# Mutating a nanobody against an Actinomycetes thioesterase domain-containing protein

Target sequence: MIVRARTPVLVLIPPACCGAGYFRRVRRALGGRAEIHGLELPGHGRRYEEDMLTSAAAALRDVEERLPTSVDVVYGESLGAYIALALLSRRSDPDTVLVAASNSAPSVRDDLDLDGIDSVEGAITRLLELGGDLPPELVNDRSVAEGFYHLIHSDLLLSQGFITMTREAVVDGDLLVLGGEQDVGLGALEAWKGHTRSRCEVFRIPGPHLLSGNNPHGVAEAIAAVLGEDVRNP

Starting nanobody, numbered sequentially like the target: QVQLVESGGALVQPGGSLRLSCAASGFILTNVIMRWYRQAPGKEREWVAGMLFSFDSTSYEDSVKGRFTISRDDARNTVYLQMNSLKPEDTAVYYCNVYLSEEYWGQGTQVTVSS

Modelled complex:
Amino acid sequence: MIVRARTPVLVLIPPACCGAGYFRRVRRALGGRAEIHGLELPGHGRRYEEDMLTSAAAALRDVEERLPTSVDVVYGESLGAYIALALLSRRSDPDTVLVAASNSAPSVRDDLDLDGIDSVEGAITRLLELGGDLPPELVNDRSVAEGFYHLIHSDLLLSQGFITMTREAVVDGDLLVLGGEQDVGLGALEAWKGHTRSRCEVFRIPGPHLLSGNNPHGVAEAIAAVLGEDVRNP
Amino acid sequence: QVQLVESGGALVQPGGSLRLSCAASGFILTNVIMRWYRQAPGKEREWVAGMLFSFDSTSYEDSVKGRFTISRDDARNTVYLQMNSLKPEDTAVYYCNVYLSEEYWGQGTQVTVSS
Repeated sequence: MIVRARTPVLVLIPPACCGAGYFRRVRRALGGRAEIHGLELPGHGRRYEEDMLTSAAAALRDVEERLPTSVDVVYGESLGAYIALALLSRRSDPDTVLVAASNSAPSVRDDLDLDGIDSVEGAITRLLELGGDLPPELVNDRSVAEGFYHLIHSDLLLSQGFITMTREAVVDGDLLVLGGEQDVGLGALEAWKGHTRSRCEVFRIPGPHLLSGNNPHGVAEAIAAVLGEDVRNP
Repeated sequence: QVQLVESGGALVQPGGSLRLSCAASGFILTNVIMRWYRQAPGKEREWVAGMLFSFDSTSYEDSVKGRFTISRDDARNTVYLQMNSLKPEDTAVYYCNVYLSEEYWGQGTQVTVSS
């Protein structure tokens, strides 16, 4: 058995309204090929008791405090793609790869229409328009929708905050862009090229907007290809 | 055939803890919301907590927030409700619930908080 110099470090940043457990099947598909850190914002996943943040600046600080010291790959999906971009644009890490999934380049992304999100129905409608594959009960059952309303409302505000924050953000490392073939709201992926000083590659794989939930093997394969780069040693 | 089977209800003293289980069969826990409800004698059934599986997201009724925790074990196709700092007003039959093409309920499990 060959002793490896070190295991690559992978950070996963989930979509709006999701905890880190959203990536459970991606983690399983990757096996032991990386040291995996799933990031969660206040009010999400296991941090459900903490007050939610609606300020992109506050959320970015929270993520920065929880990052591992050394990171080889950051994968962000949907909202997580913009959080990852904001995070890496503040660092001089040319060897760290950004994998941005399920979102248009923020430089060409229109601002969200947040009219009506002060109602449960309005918030659900706006979340659906982002391309989410929502459970029928969230859409059709008022008591269920009310139960998740504050999470959805907070993350819609946060999503707009990160769009604004990242419009001119640029990273130093390579950028891999993933889009689902069935993500009908997803456009202009080539515009991501302007968000890195290095290489940018765009791929489409089968799946809808919530790509990791619906095609975890395809996502894991894309990540694994990037993890295979020579970060191990000679 | 969809089935939900609750277990774990018991008599406990105020301040005590219990863990309820909801074992699911006949469907895969993917793009669904599994919920816990409770019904005290003479009262209407009320929402306690919900888990949105695909998002790994949870929500809680205000009076149980911080005391109750919903979790899952995908390998056992089971959802749990951990109940801490129990109060007499938590006394009820607890039910788990899912909606697929129609609504499914378990049989319920009795929780009694009494000195």

All structures and binding effects described here come from computation, not measurement.

1. The first candidate changes the nanobody's CDR2 from L to P at position 52 and S to T at 59. L52 packs against target P135 and F148, while S59 lies on target G147 and F148 and hydrogen-bonds to the G147 backbone. The pair is expected to reduce affinity greatly, so the starting design remains the running best. No reliable binding arrangement emerges. Proline may distort the loop, though either mutation could be responsible.

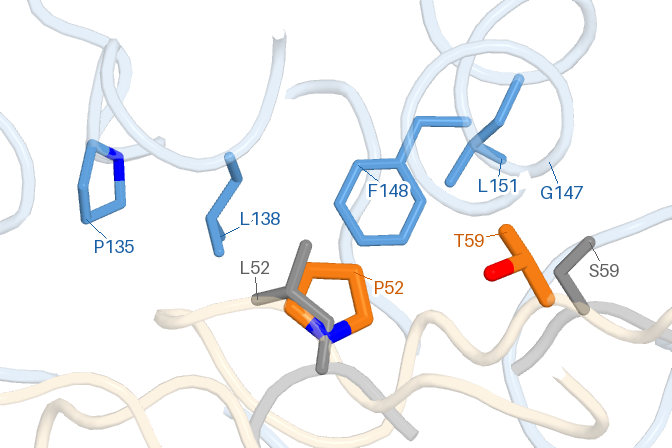
L to P at 52 and S to T at 59 near target P135, G147 and F148, with old side chains gray, new ones orange and target residues blue. The close-ups each come from a single predicted structure, whose polar contacts are dashed; a bond that most other predictions lack is treated as absent in the text.

2. Next come L to M at position 29 in CDR1 and S to A at 57 in CDR2. L29 has no consistent contact, and S57 hydrogen-bonds to the backbone of target C17. This candidate is expected to enhance affinity and becomes the running best. M29 also lacks consistent contact, while A57 grazes target C17, F148 and L151. A methyl group may suit those nonpolar neighbors better than a hydroxyl, but its contribution is not isolated.

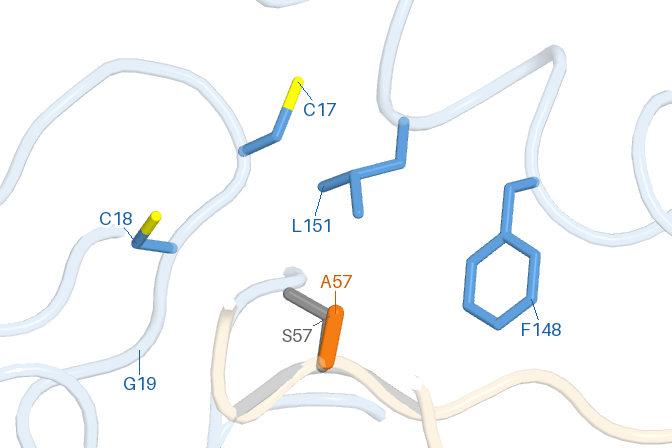
S to A at 57, with target C17, F148 and L151.

3. D to G at position 56 is paired with A to S at 57. D56 rests on target G19 and G21 and hydrogen-bonds to the G21 backbone, despite the like charge of nearby target E40. A57 makes only light contacts. Affinity is expected to fall sharply. S57 recovers its bond to target C17, but G56 merely brushes the surface, and binder L52 loses target P135. Removing aspartate probably loosens the loop's hold.

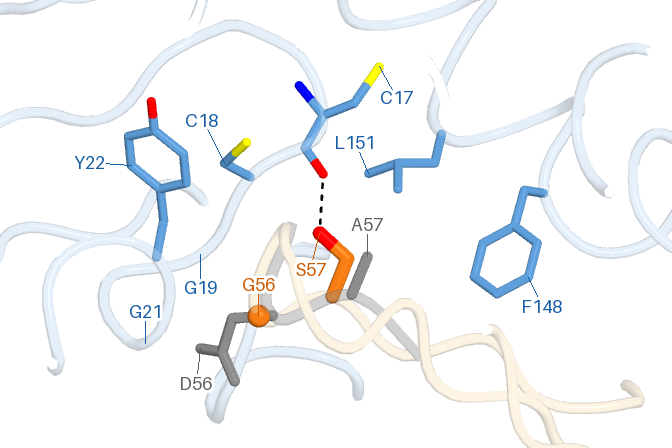
D to G at 56 and A to S at 57, with target C17, G19, G21 and F148.

4. This candidate makes M to I at position 29, which has no stable contact, and S to P at 54, where serine skims target Y22 and P135. It is expected to reduce affinity substantially. I29 gains nothing, P54 only skims target Y22, and binder D56 loses its contacts with target G19 and G21. Proline's rigid backbone may displace the neighboring part of CDR2.

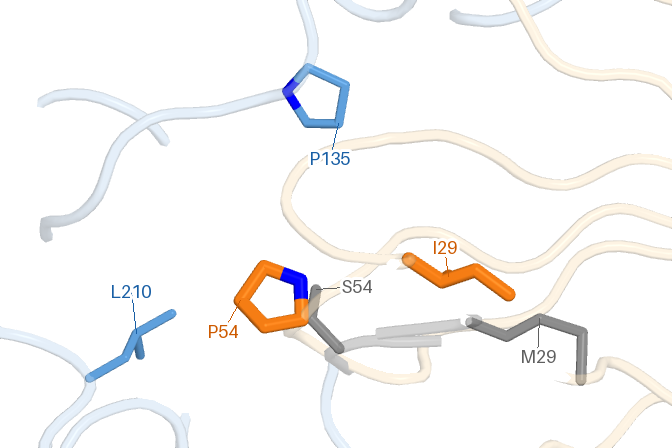
S to P at 54 and M to I at 29, with target P135 and L210.

5. Here the mutations are S to Y at position 54 and S to L at 59. S54 hardly engages the target, whereas S59 packs on target G147 and F148 and bonds to the G147 backbone. A large reduction in affinity is expected. Y54 packs against target L210 and G213 and hydrogen-bonds to N214. L59 keeps the packing without the bond, and binder T69 loses its bond to target Y48. With gains as well as losses, the contacts do not explain the drop.

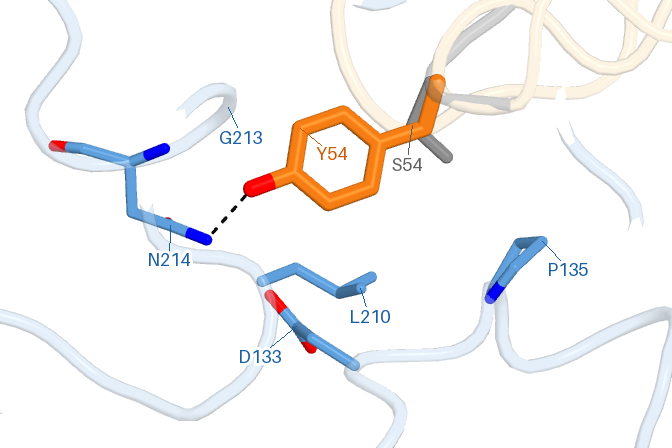
S to Y at 54, with target L210, G213 and N214.

6. The same serines, with the same contacts, now change from S to L at position 54 and S to Y at 59. The combination is expected to enhance affinity and is adopted as the running best. L54 settles against target Y22 and G213, and Y59 covers target G147 and F148. Binder N31 gains hydrogen bonds to target D133 and packing on P135. Leucine plausibly fills space that serine leaves empty, although the credit belongs to the pair.

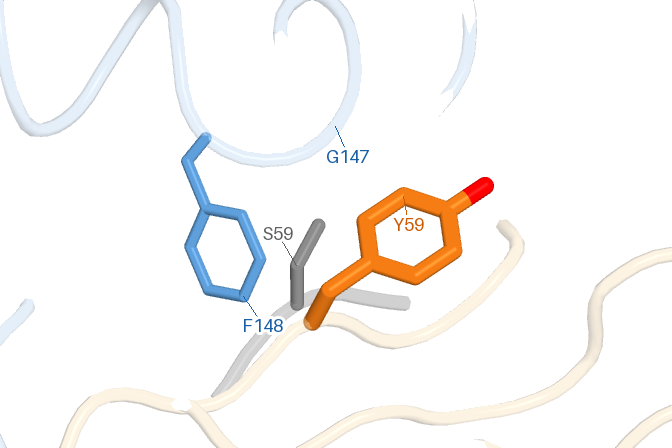
S to Y at 59, with target G147 and F148.

7. L to H at position 54 accompanies D to N at 56. L54 packs on target Y22 and G213, and D56 holds target G19 and G21. These mutations are expected to reduce affinity severely. The complex cannot be modelled with confidence. Asparagine would remove the like-charge pairing with target E40, but any benefit appears outweighed, perhaps by lost nonpolar packing or altered hydrogen bonding.

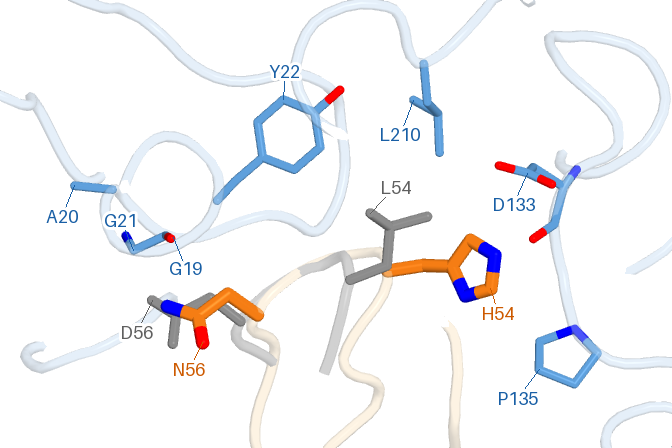
D to N at 56 and L to H at 54, with target G19, G21 and Y22.

8. The next candidate takes G to S at position 50 in CDR2 and Y to V at 99 in CDR3. G50 lightly touches target F148, and Y99 lies across target P136 and E137. Expected affinity drops steeply. S50 finds no lasting contact, and V99 reaches only target E137. Binder R35 swaps its salt bridge from target E137 to D141, and binder I33 loses target F148. Valine may be too short to replace the ring, and serine may also disturb the fit.

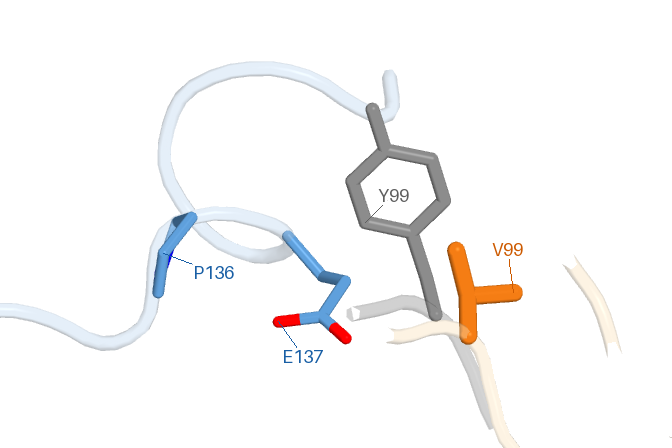
Y to V at 99, with target P136 and E137.

9. F to L at position 55 is combined with Y to G at 59. F55 packs on target C17, C18, L134 and L210, with a backbone-to-backbone hydrogen bond to G19. Y59 covers target G147 and F148. Together they are expected to enhance affinity, giving a new running best. L55 keeps target C18, L134 and the G19 bond, while G59 makes only glancing contact. Binder I33 gains target L138, and binder R35 adds a salt bridge to target D141. Smaller residues may let the nanobody seat differently, to the benefit of contacts elsewhere.

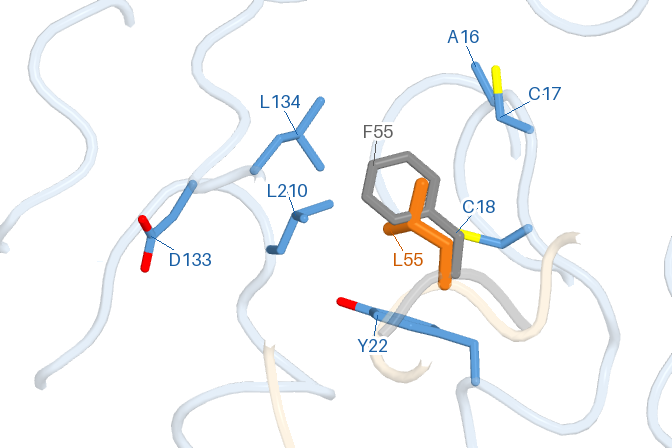
F to L at 55, with target C17, C18, L134 and L210.

10. This candidate carries V to F at position 32 in CDR1 and Y to K at 99. V32 grazes target P135, while Y99 packs on target P136 and E137 and hydrogen-bonds to E137 through its backbone. Affinity is expected to stay about the same, so neither mutation is kept. F32 still only grazes P135, and K99 forms no salt bridge with E137, scarcely touching it. The contacts leave unclear why losing tyrosine's packing costs so little.

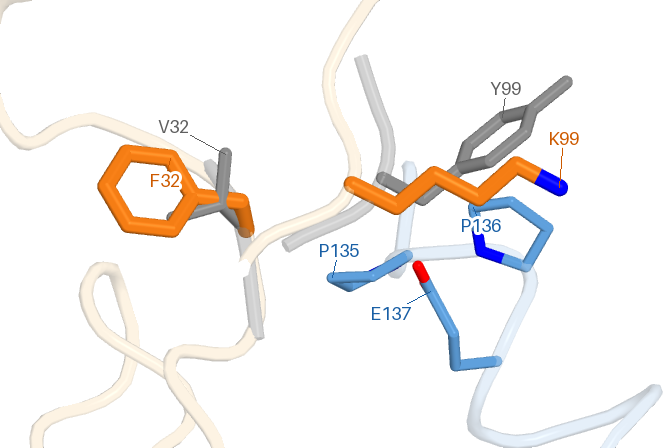
Y to K at 99 and V to F at 32, with target P135, P136 and E137.

11. V to Y at position 32 comes with G to S at 59. Both old residues touch lightly, V32 at target P135 and G59 at target G147 and F148. The candidate is expected to reduce affinity greatly. Y32 adds no real contact. S59 packs on G147 and F148 and bonds to the G147 backbone, but binder N31 loses target P135 and its bond to the D133 backbone. The local gain may come at the expense of CDR1.

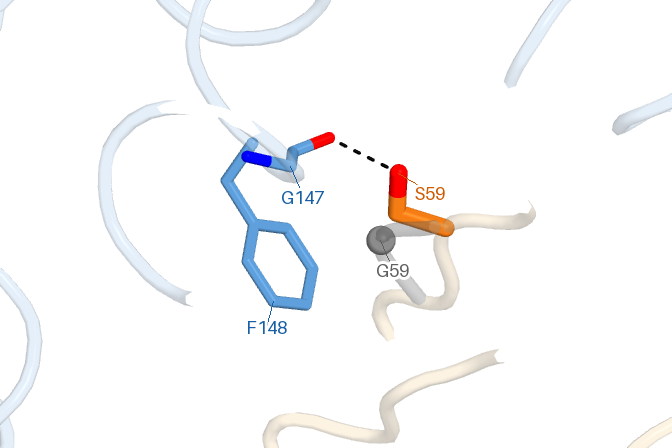
G to S at 59, with target G147 and F148.

12. Now the mutations are N to L at position 31 and G to H at 59. N31 bonds to the target D133 backbone and packs on P135, while G59 skims target G147 and F148. The expected result is much lower affinity. L31 touches target D133 without bonding. H59 packs on G147 and F148 and bonds to the G147 backbone, yet binder R35 loses its salt bridge to target E137. These lost polar interactions are a likely cost.

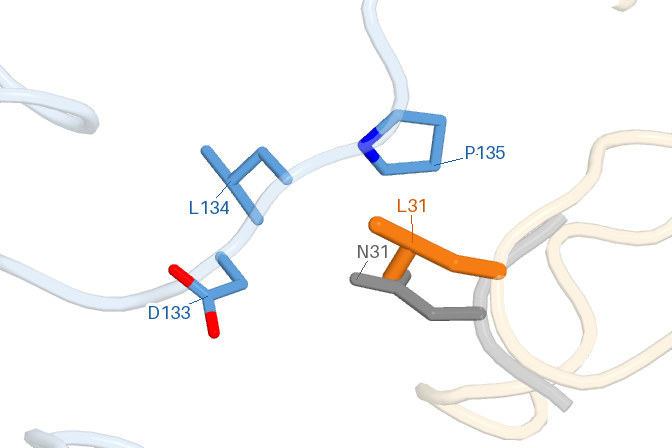
N to L at 31, with target D133, L134 and P135.

13. D to E at position 56 joins G to N at 59. D56 packs on and hydrogen-bonds to target G19 and G21, and G59 has only slight contact. This pair is expected to reduce affinity considerably. E56 forms a salt bridge with target R24 but gives up those hydrogen bonds. N59 bonds to the target G147 backbone, while binder R35 loses target E137 and binder Y37 loses target D141. Glutamate's extra length may spoil a close fit that charge alone cannot supply.

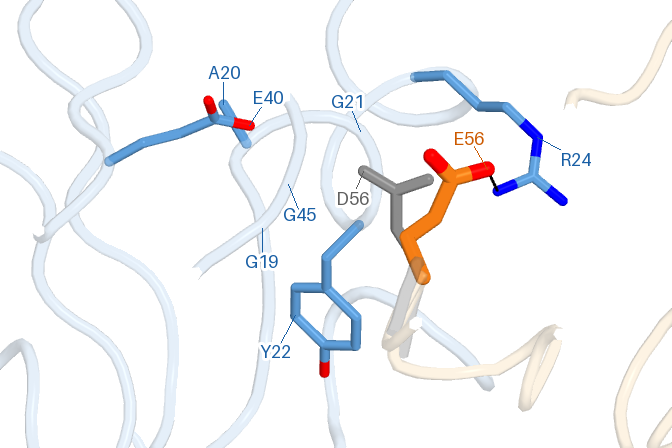
D to E at 56, with target G19, G21, R24 and E40.

14. Adjacent residues change next, L to P at position 54 and L to F at 55. L54 packs on target Y22 and G213, and L55 on target C18 and L134. The candidate is expected to reduce affinity. P54 retains leucine's partners and F55 adds target C17 and L210, but binder D56 loses its backbone bond to target G19, and binder N31 its bond to target D133. As in candidate 4, proline at 54 coincides with a disturbed D56, suggesting backbone strain.

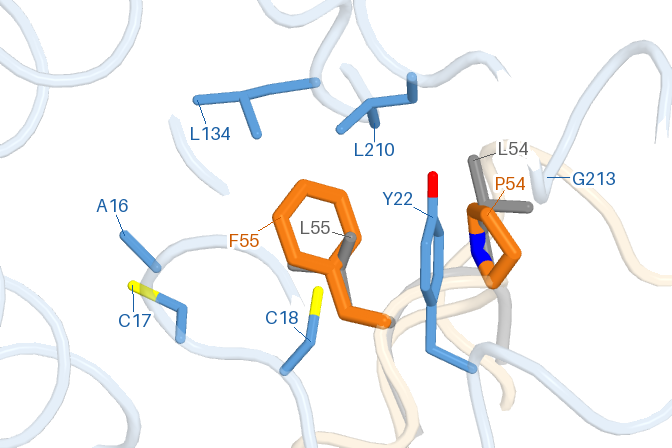
L to F at 55 and L to P at 54, with target C17, C18, Y22, L210 and G213.

15. L to Q at position 52 is tested with T to V at 58. L52 spans target P135 and F148, while T58 brushes target Y48 and F148. A steep loss of affinity is expected. V58 packs on Y48, but Q52 keeps only P135, and binder N31 loses its packing there. A polar amide is probably a poor substitute for leucine between these nonpolar rings.

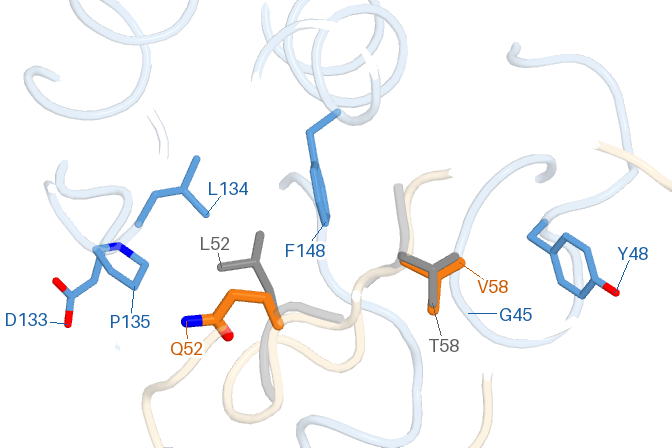
L to Q at 52 and T to V at 58, with target Y48, P135 and F148.

16. This candidate makes G to H at position 50, where glycine just reaches target F148, and Y to N at 99, where tyrosine lies on target P136 and E137. It is expected to reduce affinity heavily. H50 packs against target V144, G147 and F148, and N99 retains only E137. Binder Y37 loses target D141, and binder W47 loses target S143. Since lysine at 99 appears tolerated in candidate 10, crowding at 50 is the likelier cause, though it is not isolated.

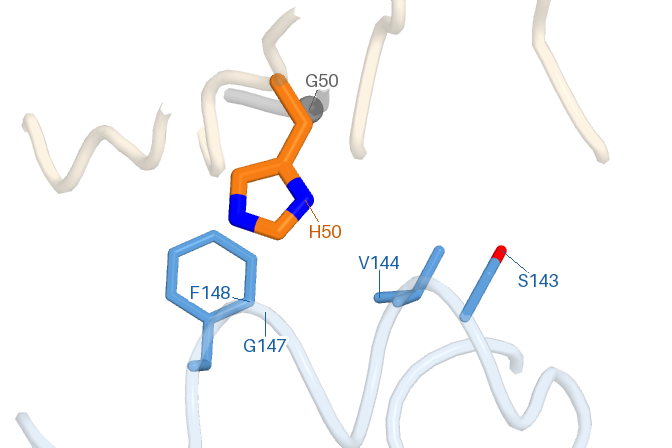
G to H at 50, with target S143, V144, G147 and F148.

17. L to F at position 55 and G to S at 59 restore the starting residues. L55 packs on target C18 and L134, and G59 skims target G147 and F148. The reversal is expected to reduce affinity. F55 and S59 recover their original contacts, but binder R35 loses packing on target E137, binder Y37 its bond to target D141, and binder W47 its contact with target S143. The larger residues may hold the framework away from the target.

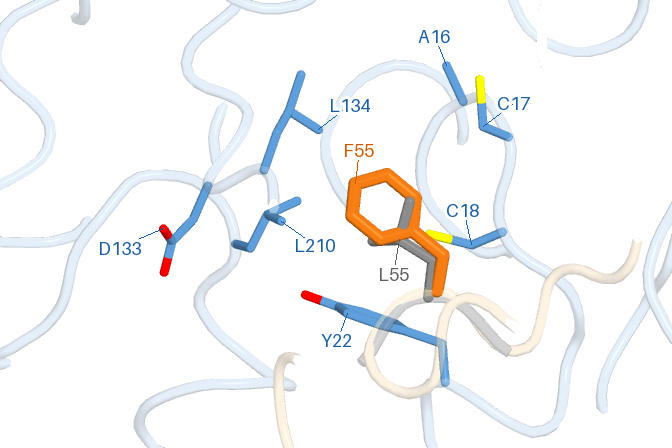
L to F at 55, with target C17, C18, L134 and L210.

The best design overall is candidate 9, which is expected to enhance affinity greatly over the start and has a confidently modelled interface. It carries L to M at 29, S to L at 54, F to L at 55, S to A at 57 and S to G at 59.

Final nanobody: QVQLVESGGALVQPGGSLRLSCAASGFIMTNVIMRWYRQAPGKEREWVAGMLFLLDATGYEDSVKGRFTISRDDARNTVYLQMNSLKPEDTAVYYCNVYLSEEYWGQGTQVTVSS

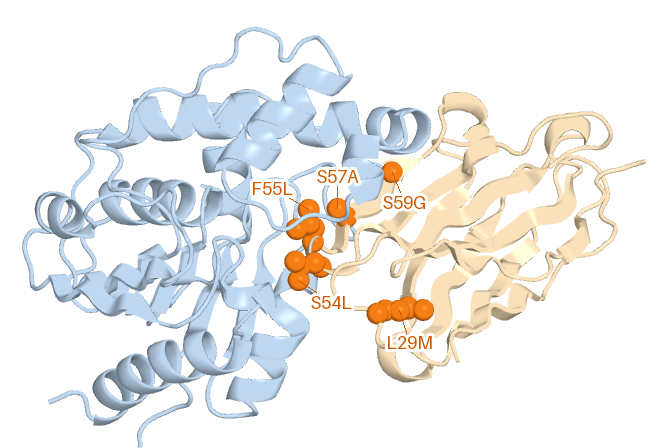
The whole final complex, with the target pale blue, the nanobody pale orange and side chains that differ from the start as orange spheres.

For this target, the predictions favor a CDR2 with medium-sized nonpolar side chains: L52 against target P135 and F148, L54 against target Y22 and G213, and L55 against target C18 and L134. Beside them, the short, polar D56 fits target G19 and G21, and small residues are favored at 50, 57 and 59.

Outside that loop, the favored binder uses the N31 amide to bond to target D133, and nonpolar I33 to cover target P135, E137 and L138. Positively charged R35 pairs with target E137 and D141, Y37 bonds to D141, and aromatic W47 lies on target S143, V144 and G147. Binder D74 pairs with target R24. Y99 packs on target P136 and E137 but may be replaceable.

The predictions argue against proline at 52 or 54, glutamine at 52, a side chain at 50, and replacing N31 or D56. Every mutation was tested with a partner, so these single-position preferences remain inferences. Added local contacts repeatedly accompany lower predicted affinity, so the predictions favor judging each mutation by what happens across the whole interface.